Side-chain substitutions in a minibinder against a nucleotidyl transferase domain

A phenylalanine on one of the target's helices stands out at this site, offering a nonpolar surface between acidic neighbours. The target is a polymerase nucleotidyl transferase domain-containing protein, and the binder is a 68-residue minibinder that meets it with two helices and an N-terminal loop. All structures and binding effects here come from computation, and none is an experimental measurement.

Target sequence: MAPAVAERAVELERLCRLHRVQRLDLFGSAATGAYRADESDLDFLVEFKPTDILGARADSYFGLLEALEELFGHPVDLVVESAIDNPYFRESVEESRTPLYAA

Starting binder: MEKSNITPAQVARRARRMIELIERRIRRRFFPPGRGPQPIDPPEVQRVLTLVRQFAELMRDFLKLLAA

The two are predicted to dock like this:
């Protein structure tokens, strides 16, 4: 796991609680240690707590995305686990996913 | 039954943000700095398509709010 992510565990936990996250994982090069410093690719896999409030899924997604980008100072990819429907991409994510937070 | 308090301006801002994120992902993966254009890689294409689908679902939620 990239040290920049590990160093921010307390902040990540705070953000996950704030945005109603059920689970957050790191995946891709930052999780495997193949992180490229000049690329700054941080890939997060998220599952949000269920909600019946209309629009709350979007609020949680964009709120978390914006907070992660602010925390790390560069763009990140934030993938919702339930949006993955391709078996090749799902397998790729499963190969590298590393837990960061679980409610 | 509760709903988010979002405005059309906020929806427009988030739509622009989604477009920027998709463009940035494509640029970083297929046109990296200091290298020529990269070949199409099916898993990376599927990642981009997943991002597009999830953004489309989130925008549908916003459109339902605006229509209500």
């Amino acid at each position: 796991m990239a040290p920049a992510v590990a160093e921010r565990a307390v902040e990540l936990e705070r953000l996950c609680r704030l945005h109603r996250v059920q689970r957050l994982d790191l995946f891709g090069s930052a999780a495997t240690g193949a992180y490229r410093a000049d690329e700054s690719d941080l890939d997060f896999l998220v599952e949000f707590k269920p909600t019946d409030i209309l629009g709350a899924r979007a609020d949680s997604y964009f709120g978390l995305l914006e907070a992660l980008e602010e925390l790390f100072g560069h763009p990140v990819d934030l993938v919702v686990e339930s949006a993955i429907d391709n078996p090749y991409f799902r397998e790729s994510v499963e190969e590298s996913r590393t837990p960061l937070y679980a409610a | 039954m509760e709903k988010s308090n979002i405005t059309p301006a906020q929806v427009a801002r988030r739509a622009r943000r989604m477009i920027e994120l998709i463009e940035r992902r494509i640029r970083r993966r297929f046109f990296p700095p200091g290298r020529g254009p990269q070949p199409i890689d099916p898993p990376e294409v599927q990642r981009v398509l997943t991002l597009v689908r999830q953004f489309a679902e989130l925008m549908r939620d916003f459109l339902k709010l605006l229509a209500a």

That phenylalanine is target F62, which touches both binder helices. The site also takes in a target loop at L54 and G55, an acidic cluster of D41, D43 and D77, and a nonpolar patch around F89. Each round makes one binder substitution in the current lead, initially the starting binder, and is judged against it.

1. L65->A shortens a leucine near the end of the binder's second helix that rests against target L54. The variant is predicted to bind much more tightly and becomes the current lead. Alanine still touches target L54, and among other shifts, binder D61 gains a hydrogen bond to the backbone of target G55 and binder R13 a salt bridge to target E66. A smaller side chain probably lets this end of the helix settle against the target loop.

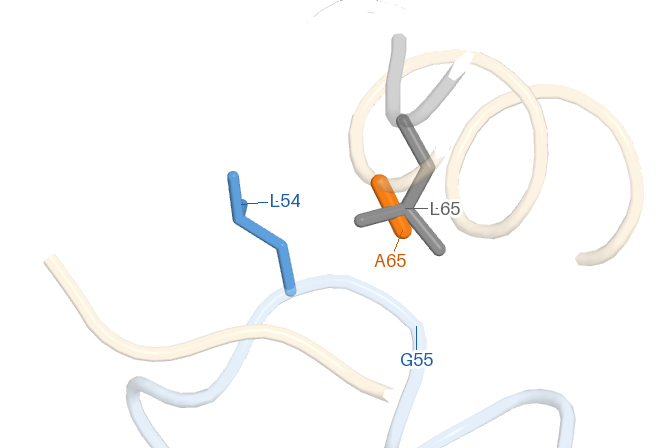
L65->A beside target L54 and G55, with the old side chain in gray, the new one in orange and target residues in blue. Only one of the repeated predictions is pictured each time, with dashes for its possible hydrogen bonds; the text follows the consensus of the predictions, so the two can differ.

2. A65->E puts a carboxylate in place of the methyl group that touches target L54. This design is predicted to bind far more weakly, so alanine stays. No reliable bound arrangement emerges, which leaves no contacts to interpret. A longer, charged side chain is plausibly a poor neighbour for leucine in a confined space.

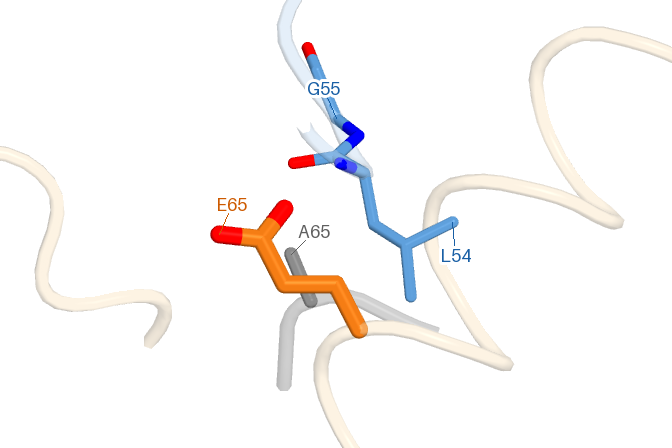
A65->E with target L54 and G55.

3. T50->E replaces a threonine in the middle of the second helix that lies against target A83, I84 and F89. Predicted binding is much weaker, and the substitution is dropped. Glutamate hydrogen-bonds to the backbone of target D85 and still touches I84 and F89, but loses A83. The cost of drawing a charge out of water onto this nonpolar patch likely outweighs the new bond.

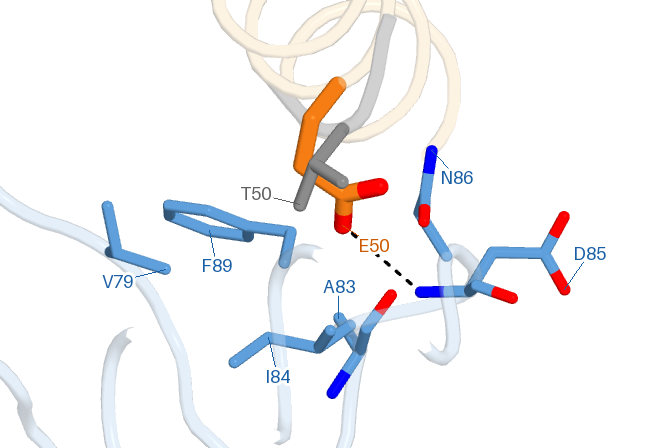
T50->E among target A83, I84, D85 and F89.

4. P43->I changes a proline early in the second helix that only grazes target F89. The result is predicted to bind more tightly and takes over as the current lead. Isoleucine lies against both Y88 and F89 of the target. Better coverage of these aromatic rings is the likely benefit, though removing proline may also alter the helix, and salt bridges shift elsewhere.

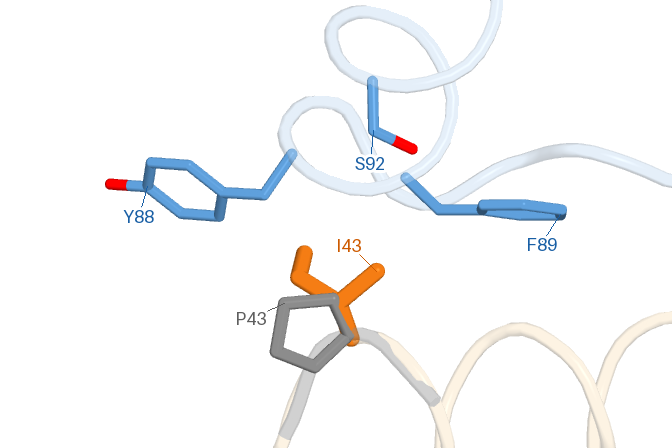
P43->I near target Y88, F89 and S92.

5. D61->F replaces a second-helix aspartate that hydrogen-bonds to the backbone of target G55, R57 and A58. The variant is predicted to bind far more weakly, and aspartate is kept. Phenylalanine merely brushes target L54, G55 and R57, and binder E2 and S4 lose their backbone hydrogen bonds to target L54. Aspartate appears to cap the start of a target helix by accepting bonds from exposed amides. A phenyl ring cannot do that, and may unsettle the adjacent loop pairing too.

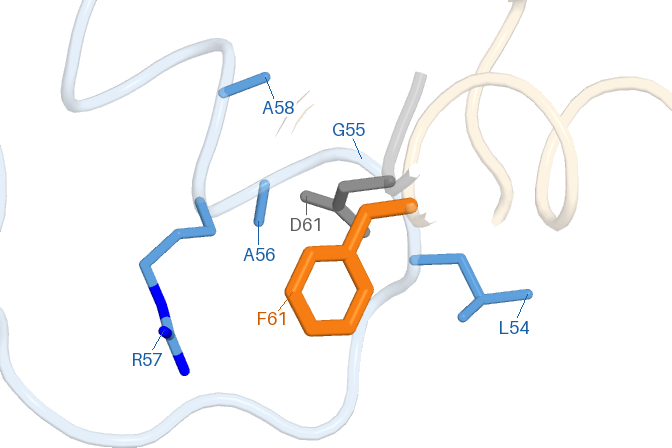
D61->F alongside target L54 through A58.

6. F62->Y adds a hydroxyl to the binder's own F62, which sits on the second helix against target A58 and F62. With tyrosine the design is predicted to bind more tightly, making it the current lead. The side chain keeps those contacts, reaches target G55 and D59, and hydrogen-bonds to both the backbone and side chain of D59. Binder R14 also regains a salt bridge to target D59. Tyrosine may fit this partly polar spot better than phenylalanine, although the new bonds need not be the cause.

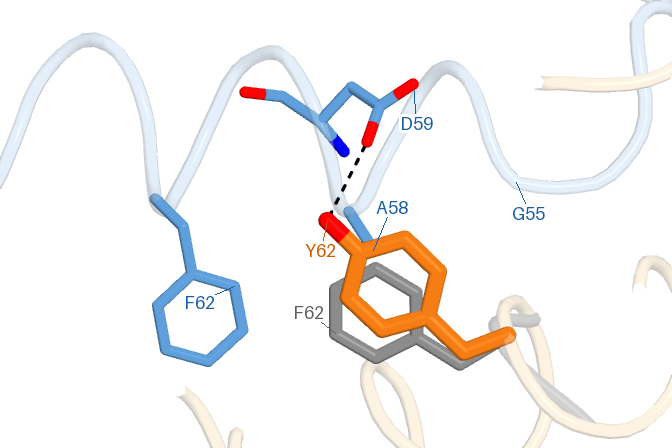
F62->Y with target G55, A58, D59 and F62.

7. Y62->M exchanges that tyrosine, with its hydrogen bonds to target D59, for a flexible, nonpolar side chain. Predicted binding is about the same, and the current lead keeps tyrosine. Methionine touches only target A58, while binder F55 and L58 pick up contacts with target Y61 and R57 respectively. The hydrogen bonds therefore look dispensable, perhaps because methionine lets its neighbours repack.

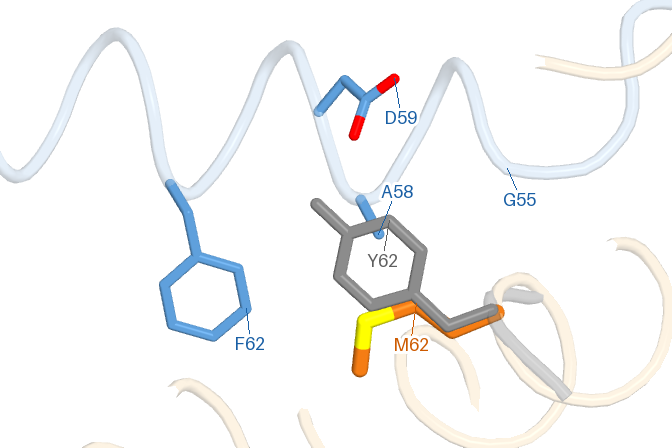
Y62->M with target G55, A58, D59 and F62.

8. K64->E reverses the charge of a residue late in the second helix that lightly brushes target L54. The variant is predicted to bind about as tightly and is not carried forward. Glutamate makes the same marginal contact, suggesting that either charge remains mostly in solvent.

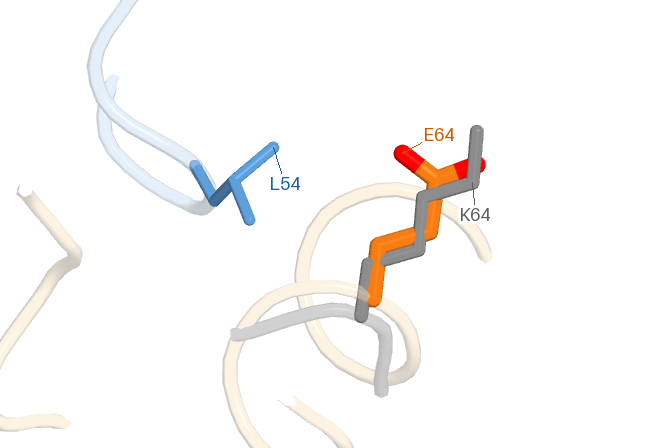
K64->E near target L54.

9. T50->V swaps a hydroxyl for a methyl group where the binder meets target A83, I84 and F89. Little changes in predicted binding, so threonine remains. Valine has nearly the same shape and preserves those contacts. Together with the glutamate result, this suggests a preference for a compact, uncharged residue, with the hydroxyl optional.

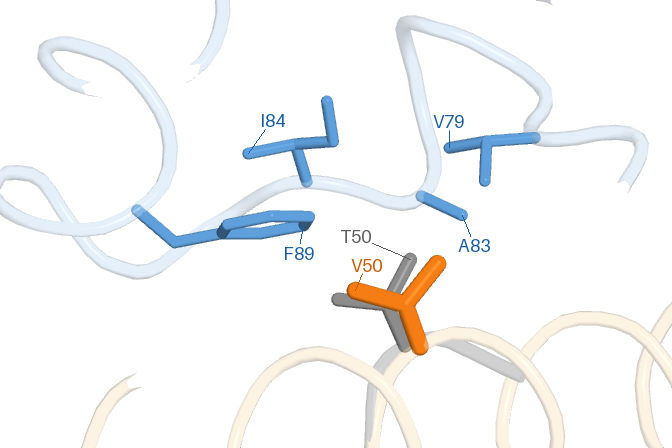
T50->V among target V79, A83, I84 and F89.

10. Q46->N shortens a second-helix glutamine that leans on target N86 and F89. Modelled affinity holds level, and the current lead stands. Asparagine hydrogen-bonds to target N86 but leaves F89, while binder I43 shifts from target Y88 and F89 to S92. The gains and losses may offset each other.

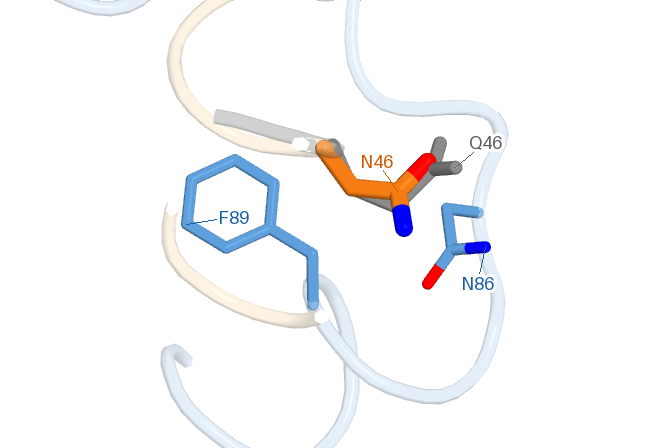
Q46->N beside target N86 and F89.

11. R28->N removes a first-helix arginine that forms a salt bridge with target D41. The design is predicted to bind much as before, and arginine is retained. Asparagine finds no lasting contact with the target. The bridge probably contributes little, as is common where water competes for charged groups at an interface's edge.

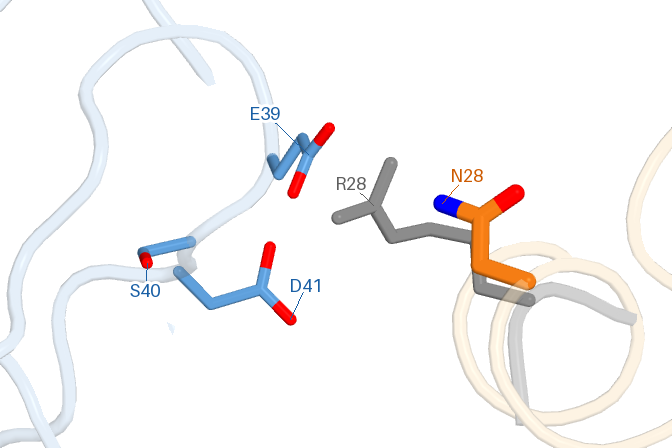
R28->N near target E39, S40 and D41.

12. A65->V enlarges the alanine facing target L54. Predicted binding is essentially unchanged, leaving alanine in place. Valine touches the same target leucine. The position seems to accept a short, branched nonpolar group, whereas the longer leucine and glutamate fit poorly.

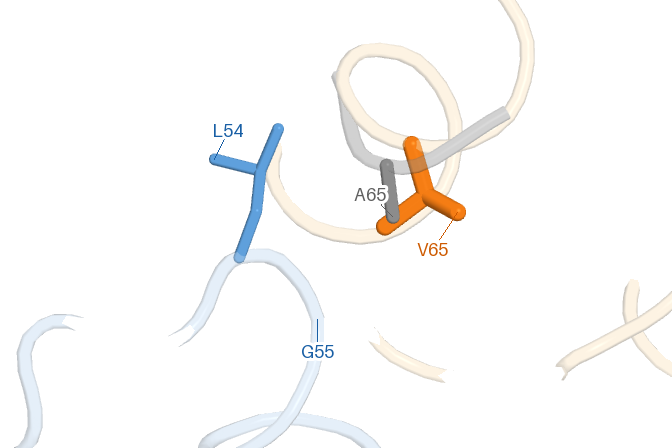
A65->V with target L54 and G55.

13. R47->V replaces a second-helix arginine that forms salt bridges with target D43 and D77 and lies against F27 and F89. The variant is predicted to bind about equally well and is set aside. Valine keeps only the contact with target F89, and binder Q54 rearranges its packing. The contacts do not explain why these losses cost so little, though binder R25 also pairs with those aspartates.

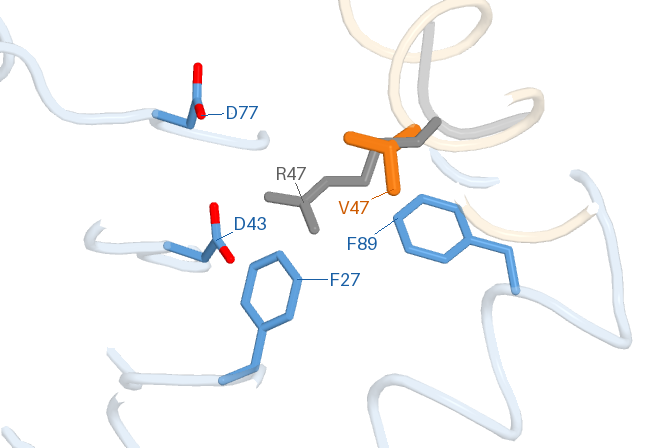
R47->V among target F27, D43, D77 and F89.

14. Q46->L makes the binder residue next to target N86 and F89 nonpolar. No clear change in affinity is predicted, so glutamine stays. Leucine touches only target N86, and binder I43 loses its contact with target F89. Since glutamine, asparagine and leucine fare alike, this position appears to be undemanding.

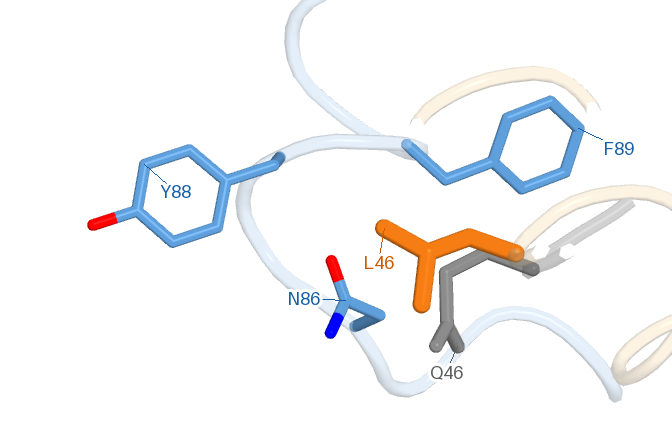
Q46->L beside target N86, Y88 and F89.

15. I6->V trims an isoleucine in the binder's N-terminal loop that scarcely reaches target D59. Computed binding stays about level, and the substitution is not adopted. Valine is just as peripheral, so the missing carbon probably has little part in the interface.

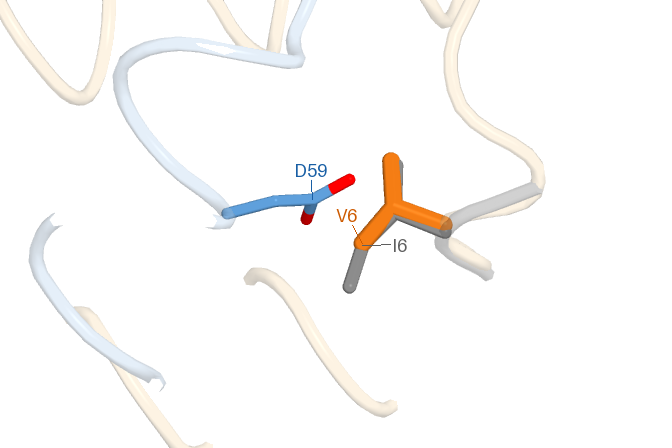
I6->V near target D59.

16. R17->Y replaces a first-helix arginine that forms a salt bridge with target E69. This variant is predicted to bind about as tightly as the current lead, which remains unchanged. Tyrosine lies against target L65 and E69 and hydrogen-bonds to the latter, while binder R24 loses contact with target P75. The new packing and hydrogen bond may roughly repay the lost charge pair.

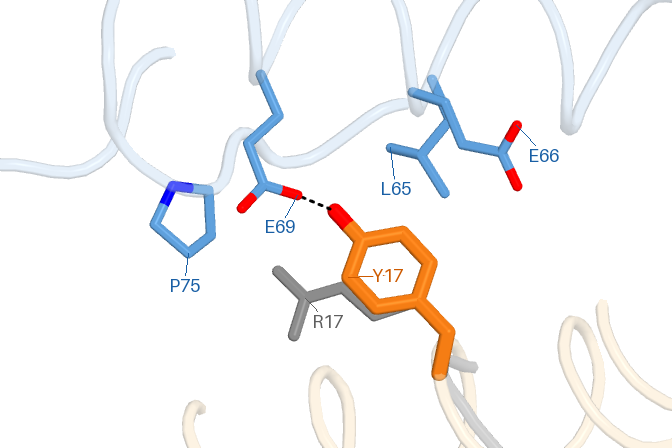
R17->Y with target L65, E66, E69 and P75.

The best design overall is the one from round 6, carrying P43->I + F62->Y + L65->A. It is predicted to bind far more tightly than the starting binder, and its interface is modelled with confidence.

Final binder: MEKSNITPAQVARRARRMIELIERRIRRRFFPPGRGPQPIDPIEVQRVLTLVRQFAELMRDYLKALAA

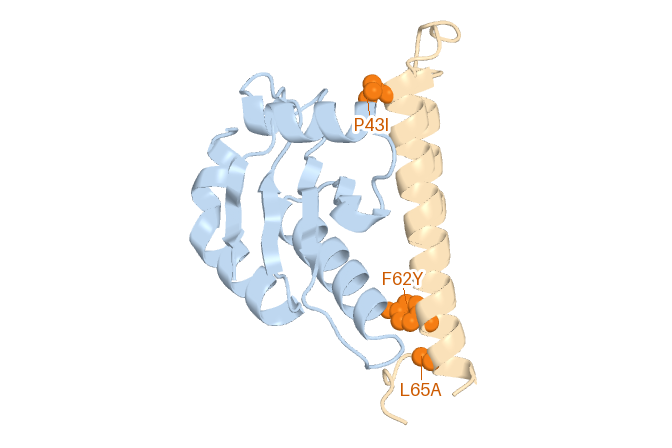
The whole final complex, with the target in pale blue, the binder in pale orange and the side chains of P43->I + F62->Y + L65->A as orange spheres.

The predictions favor a binder whose second helix fits closely at both ends. Beside target L54 through A58, they favor alanine or valine at binder position 65 and an aspartate at 61 to accept backbone hydrogen bonds. At binder position 62, tyrosine or methionine is preferred over phenylalanine. Around target F89, they favor isoleucine over proline at binder position 43, and a compact, neutral threonine or valine at 50.

The modelled interface also includes backbone pairing of binder E2 and S4 with target L54, nonpolar binder M18 and L58 over target Y61 and F62, and hydrogen bonds from binder Q54 to the backbone of target L78 and V80, though no round varies these residues. Binder arginines complement the target's acids, yet those at 17, 28 and 47 each tolerate the single replacement tried, as do positions 6 and 64, and position 46 accepts both of its alternatives. The choices to avoid in the binder, by these predictions, are leucine or glutamate at 65, glutamate at 50 and phenylalanine at 61.